Mutating a minibinder against a Chloroflexota glyoxalase family protein

The target is a glyoxalase/bleomycin resistance protein/dioxygenase from Chloroflexota.

Target sequence: MFTKIGTITIGVSDQDKALDFYVHKLGFEKVDDQPMSETERWLEIALPGTQTHIMLGLRGQSGGNATGMTGFVLHTDNIEETCATLKARGVTLTQELTTQPWGKWAQFADLDNNEFGIWAPAW

Starting binder sequence: PTQKDYEVIARPLSDEVLLIIFNAALIDLFKYQRQLPAGEKGAQPFFDENFKIAKGVYQVMMENQ

Here is the predicted structure of the unmutated complex.
Amino acid sequence: MFTKIGTITIGVSDQDKALDFYVHKLGFEKVDDQPMSETERWLEIALPGTQTHIMLGLRGQSGGNATGMTGFVLHTDNIEETCATLKARGVTLTQELTTQPWGKWAQFADLDNNEFGIWAPAW
Amino acid sequence: PTQKDYEVIARPLSDEVLLIIFNAALIDLFKYQRQLPAGEKGAQPFFDENFKIAKGVYQVMMENQ
């Protein structure tokens, strides 16, 4: 039976600009970058020390056409510091940090309006 | 189902699947919580259920670390 989720895809409009954003604003690292077609390359990123890769695929091609909430939630050891760092780097918070019974929660968007949750325990 | 029931269901799942379920529950918690002040019909049971899911799954995730 299945053993892991190896790769998930996020649709972007410009693979170079998206790579720069994810690496320099969000702390991802590039883990694969190979020719694929005349218009698109095989571009994967990951958070350091993690197993799941994100493929940055071109919208209308391997990246599909969805925008908005991706369903991905990034966890952090210090959500206050993380949110402050993201804002200082020019990342748009689409939901400002709030404390709730189920945890501390914020949301941000990438350059292509793909939205992510940020979560930390409040307990 | 109770939080403990979700713990039982969650125990055989891989860490990757647990994380997906947990993150989905968090997104739904935020969604339904925003509906509670507006009196959206039936939002409270979905909020309550997702809270039990998140707690149960999180418990198993922490046990696996």

All structures and outcomes here are computed predictions, untested by experiment.

Problem: Do L26V and K55Y together push the binder's affinity up or down?

Solution: Far down, by prediction, so the start remains the baseline. Binder Leu26, in helix 2, rests against target Trp105 and Trp119, while Lys55, in helix 3, only grazes target Trp123. The variant cannot be placed reliably. Valine may be too short to reach the tryptophans, though either mutation could be responsible.

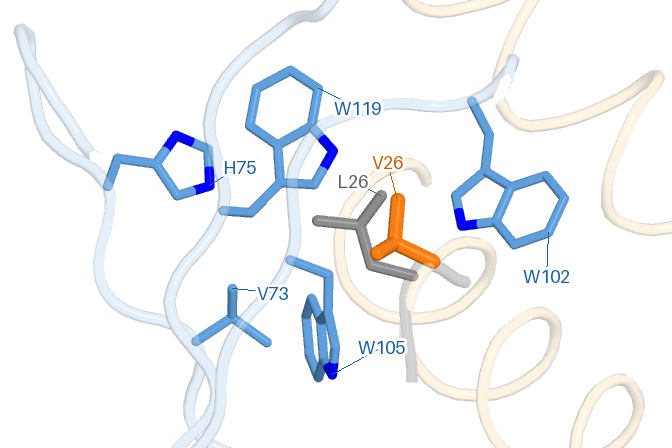
L26V near target Trp105 and Trp119, with the old side chain gray, the new one orange and target residues blue. The close-ups each come from a single predicted structure, whose polar contacts are dashed; only those that persist from model to model count as bonds in the text.

Problem: Is the Y58I design worth pursuing?

Solution: No, it is predicted to bind far worse. Binder Tyr58, in helix 3, lies against target Trp119 and Trp123. With isoleucine, no convincing complex forms, suggesting that these tryptophans need a broad aromatic partner.

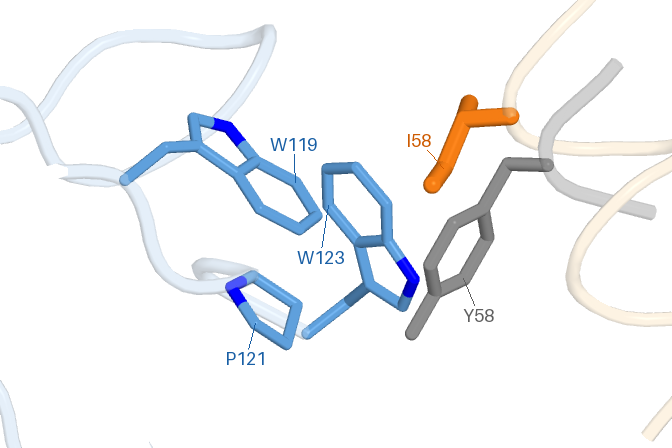
Y58I beside target Trp119, Pro121 and Trp123.

Problem: Is M61Y worth synthesizing for tighter binding?

Solution: No, weaker binding is expected. Binder Met61, in helix 3, only brushes target His75, yet tyrosine leaves the binding mode uncertain. So slight a contact does not explain the loss.

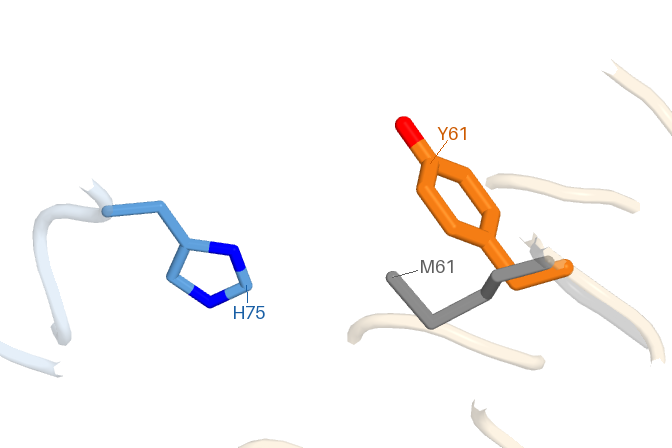
M61Y beside target His75.

Problem: What happens to binding with E16D and F22N?

Solution: Predicted binding drops sharply. In binder helix 2, Glu16 meets target Lys4, and Phe22 sits against target His75 and Trp119. The variant has no dependable fit. Aspartate shortens the acid's reach and asparagine gives up an aromatic ring, and either could matter.

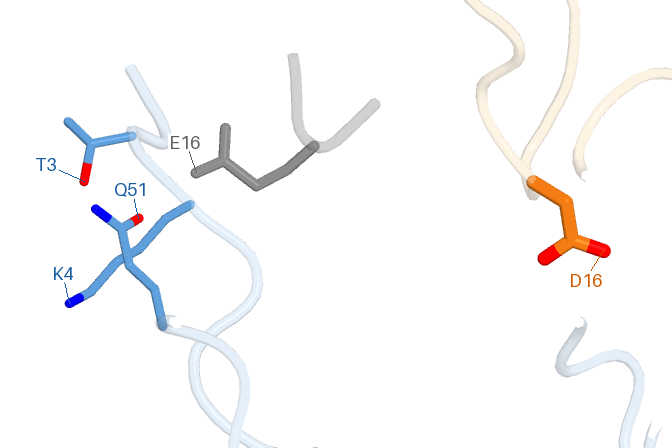
E16D, overlaid on the earlier pose, near target Thr3, Lys4 and Gln51.

Problem: Is combining I27M with Y58I bad news for binding?

Solution: Yes, modelled binding is much weaker. Binder Ile27, in helix 2, nestles against target Met69, Gly71, Val73 and Trp105, and the variant's placement is unclear. Y58I alone already does comparable harm, presumably by removing the ring beside target Trp119 and Trp123, so methionine's effect remains unknown.

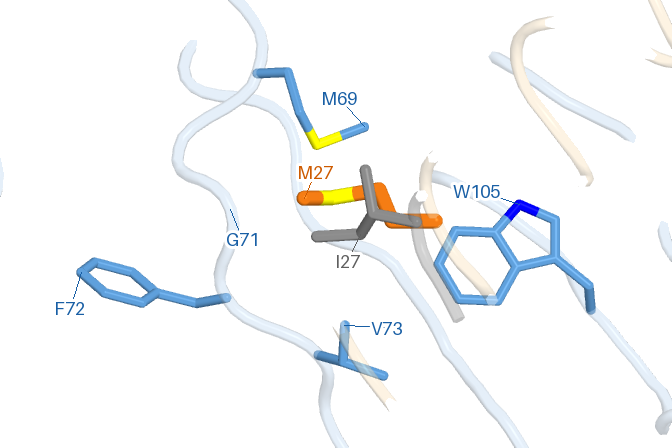
I27M among target Met69, Gly71, Val73 and Trp105.

Problem: How about L26F with L29S?

Solution: Binding is predicted to fall steeply, with no clear docking arrangement. Both leucines sit in binder helix 2, Leu26 against target Trp105 and Trp119, and Leu29 against target Trp102. Phenylalanine may crowd the first site, or small, polar serine may leave the second uncovered.

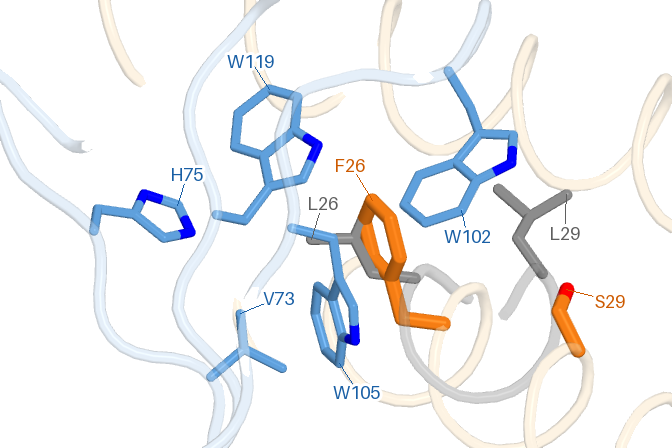
L26F and L29S near target Trp102, Trp105 and Trp119.

Problem: Does F47Y move affinity up or down?

Solution: Up, by prediction, and this design becomes the baseline. In binder helix 3, Tyr47 leans on target Trp102 as phenylalanine did, and binder Leu26 now reaches that tryptophan too. The added hydroxyl shows no hydrogen bond to the target, so the gain may reflect snugger packing.

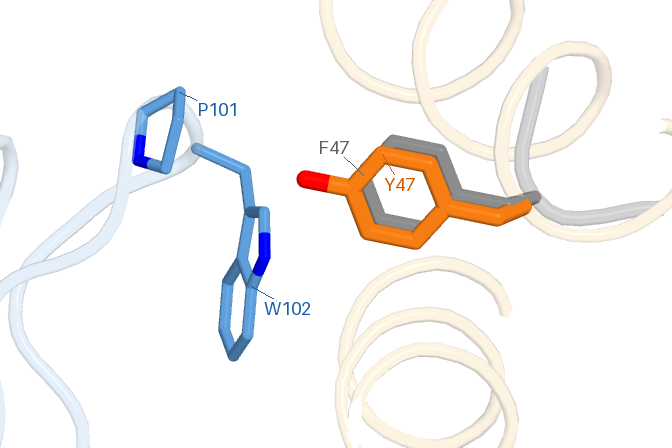
F47Y beside target Pro101 and Trp102.

Problem: Is a design with F22E and Q33Y worth pursuing?

Solution: No, its computed binding is far worse, and its position on the target is uncertain. Binder Gln33, in helix 2, hydrogen bonds to target Gln100 and Trp102, which bulky tyrosine may be unable to do. Glutamate also puts a charge where binder Phe22 covered target His75 and Trp119. The two effects cannot be separated.

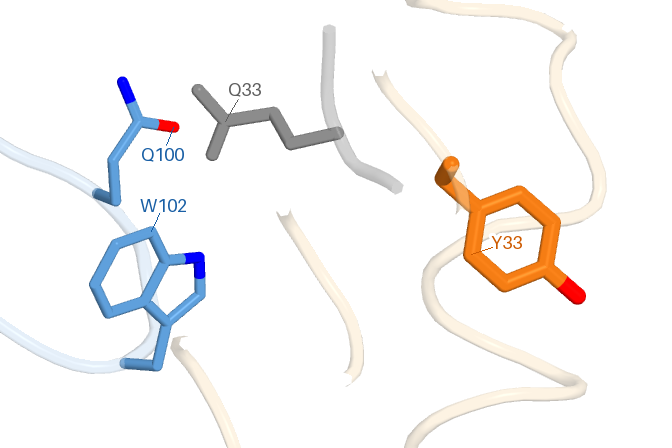
Q33Y, overlaid on the earlier pose, beside target Gln100 and Trp102.

Problem: For tighter binding, is F30W with Q33T worth making?

Solution: Likely yes. A large gain is predicted, and both mutations join the baseline. In binder helix 2, Phe30 contacts target Gln95, Trp102, Trp105 and Gln107. Trp30 keeps the first three contacts, reaches target Thr98 and hydrogen bonds to Gln107. Binder Thr33 retains the hydrogen bond to target Trp102 and still touches Gln100, though it loses the bond there. Tryptophan's larger ring and NH donor plausibly help, but neither mutation is tested alone.

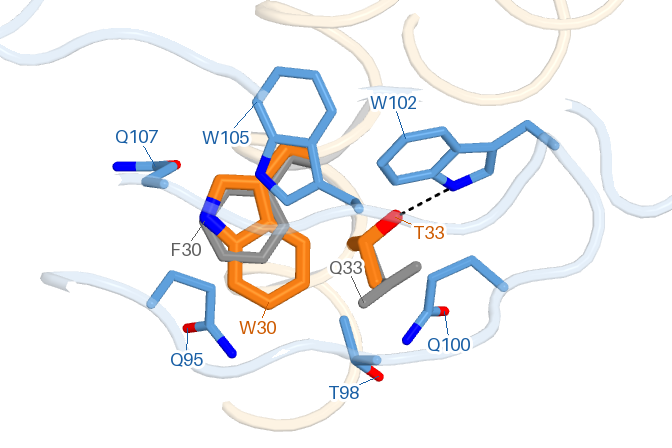
F30W and Q33T among target Gln95, Thr98, Gln100, Trp102, Trp105 and Gln107.

Problem: What does introducing L26Y and Y47I do to binding?

Solution: Expected binding decreases greatly, and no reliable complex emerges. Binder Leu26 fits among target Trp102, Trp105 and Trp119, where tyrosine may be too large. Isoleucine at binder position 47 also removes a ring from beside target Trp102.

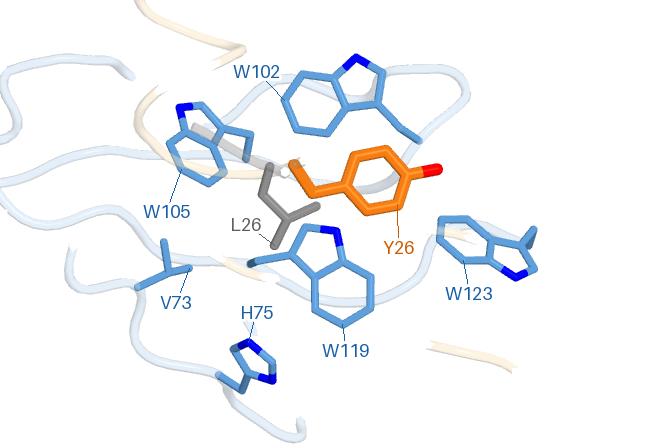
L26Y, overlaid on the earlier pose, near target Trp102, Trp105 and Trp119.

Problem: Is L29E bad news for the binder?

Solution: Yes, predicted binding is far weaker. Binder Leu29 gives target Trp102 a hydrophobic neighbor, and with glutamate the binder finds no definite placement. Burying a charge against that ring is probably costly.

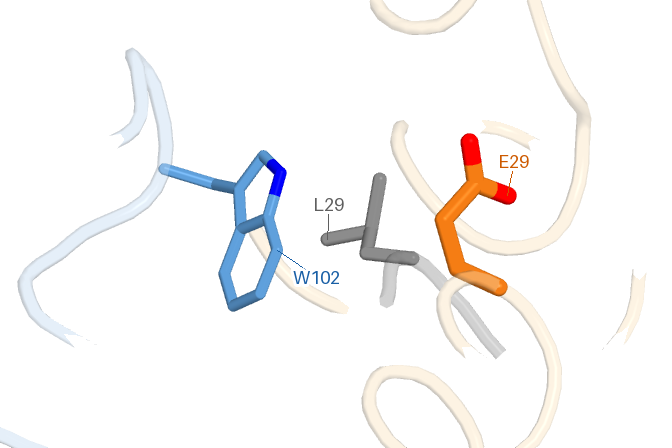
L29E, overlaid on the earlier pose, beside target Trp102.

Problem: What about L29E together with Y58F?

Solution: A large loss of binding is predicted, with the docking unresolved. Phenylalanine keeps the ring that binder Tyr58 offers target Trp119 and Trp123, dropping only the hydroxyl. Since L29E is so damaging alone, this says little about that hydroxyl.

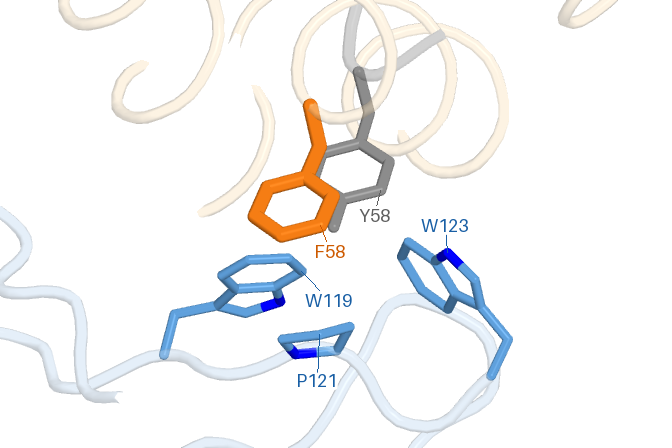
Y58F beside target Trp119, Pro121 and Trp123.

Problem: Do E16R and L19A send affinity up or down?

Solution: Far down, by prediction, leaving no trustworthy pose. In the baseline, binder Glu16 touches target Lys4 and Ile5 and hydrogen bonds to the Ile5 backbone. Binder Leu19, also in helix 2, skims target His75. Arginine might repel the lysine, while alanine might loosen nearby packing.

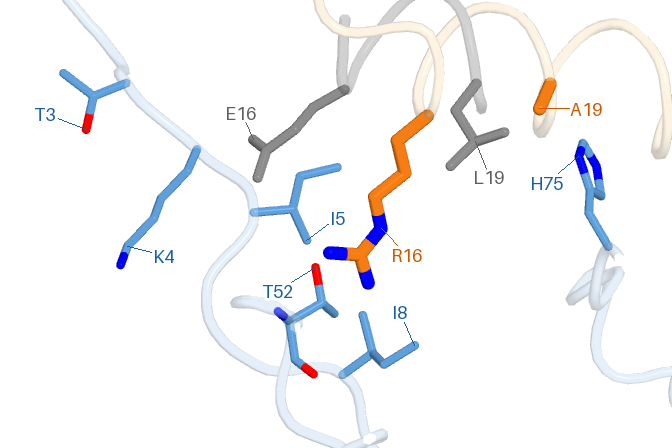
E16R and L19A, overlaid on the earlier pose, near target Lys4, Ile5 and His75.

Problem: Is N23E worth following up?

Solution: No, it is modelled to bind far worse. Binder Asn23, in helix 2, contacts target Val73 and hydrogen bonds to target His75. Glu23 keeps the valine contact but loses the bond, suggesting that this spot suits a short, neutral amide better than a longer acid.

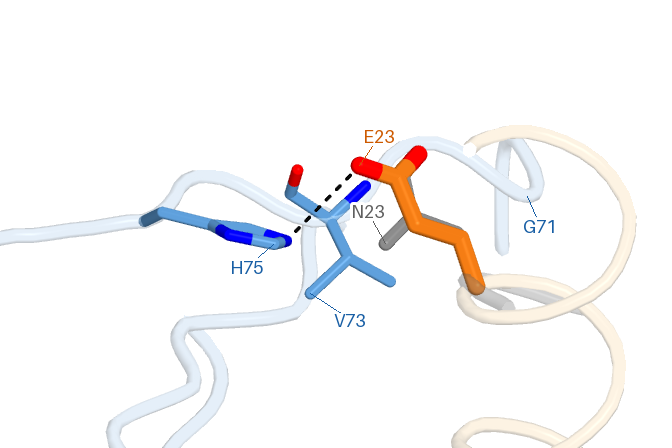
N23E near target Gly71, Val73 and His75.

Problem: Is P45A with K55S worth synthesizing if the goal is tighter binding?

Solution: Likely yes. Predicted binding improves, making this the baseline. Both sites lie in binder helix 3. Neither Pro45 nor Ala45 touches the target consistently, and Ser55 gives up the contact Lys55 made with target Trp123. The contacts do not explain the gain. Alanine generally suits helices better than proline, but either mutation could be responsible.

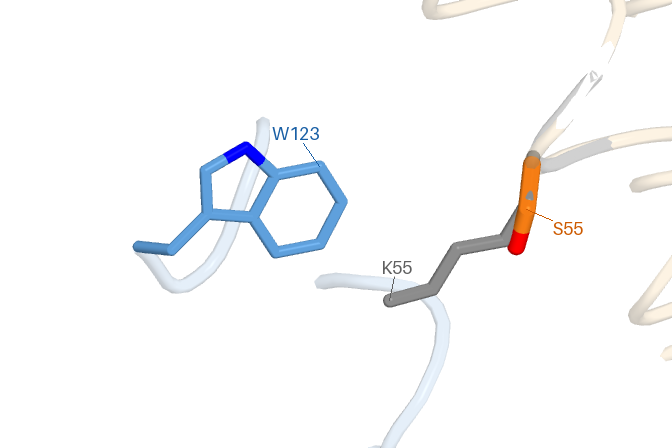
K55S near target Trp123.

Problem: What happens to binding with I27R and F51V?

Solution: Computed binding falls steeply, and the binder has no convincing position. Arginine brings a long, charged side chain to where binder Ile27 meets target Met69, Gly71 and Val73. Valine removes the ring that binder Phe51, in helix 3, sets against target Pro101 and Trp102. Either could disrupt hydrophobic packing.

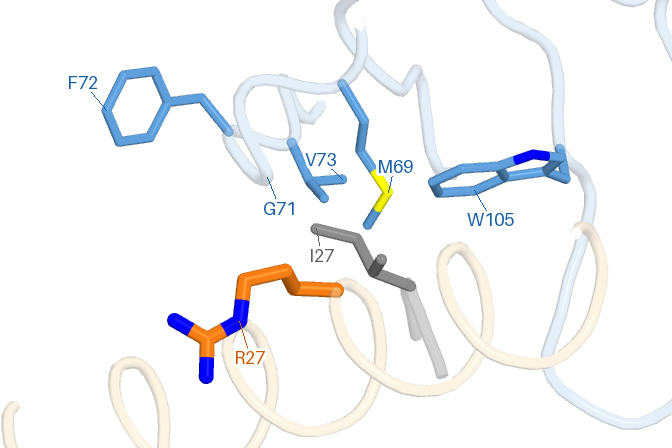
I27R among target Met69, Gly71, Val73 and Trp105.

The best design carries F30W, Q33T, P45A, F47Y and K55S. It has a confidently modelled interface and is predicted to bind far better than the start.

Final sequence: PTQKDYEVIARPLSDEVLLIIFNAALIDLWKYTRQLPAGEKGAQAFYDENFKIASGVYQVMMENQ

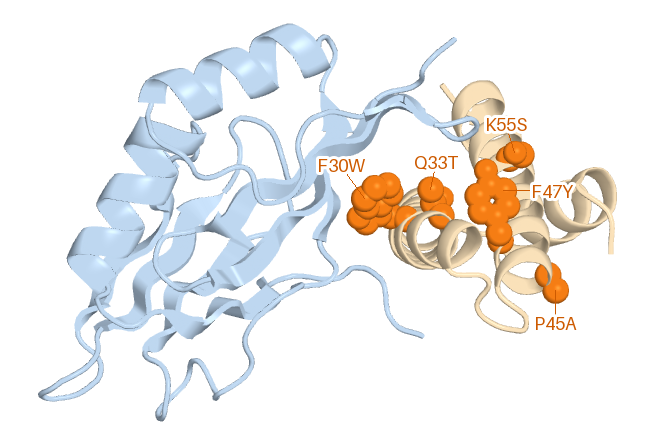
The final complex, with the target pale blue, the binder pale orange and side chains that differ from the start as orange spheres.

The predictions favor a binder that covers this target's tryptophans with aromatic and aliphatic side chains. Binder Leu26, Leu29, Trp30, Tyr47 and Phe51 surround target Trp102, with Leu26 and Trp30 also meeting target Trp105. Binder Phe22 and Tyr58 lie against target Trp119, while binder Ile20 and Ile27 cover target Ile5 and the Met69 region, respectively. The favored design also hydrogen bonds through binder Glu16, Asn23, Trp30 and Thr33 to the target's Ile5 backbone, His75, Gln107 and Trp102, in that order.

Single mutations give the clearest guidance for the binder: the predictions prefer tyrosine at 47 and 58, leucine at 29, asparagine at 23 and methionine at 61. They argue against glutamate at 23 or 29, isoleucine at 58 and tyrosine at 61. Paired mutations suggest, less firmly, avoiding a change of size at 26, polar or charged replacements at 22 and 27, and the loss of rings at 47 and 51.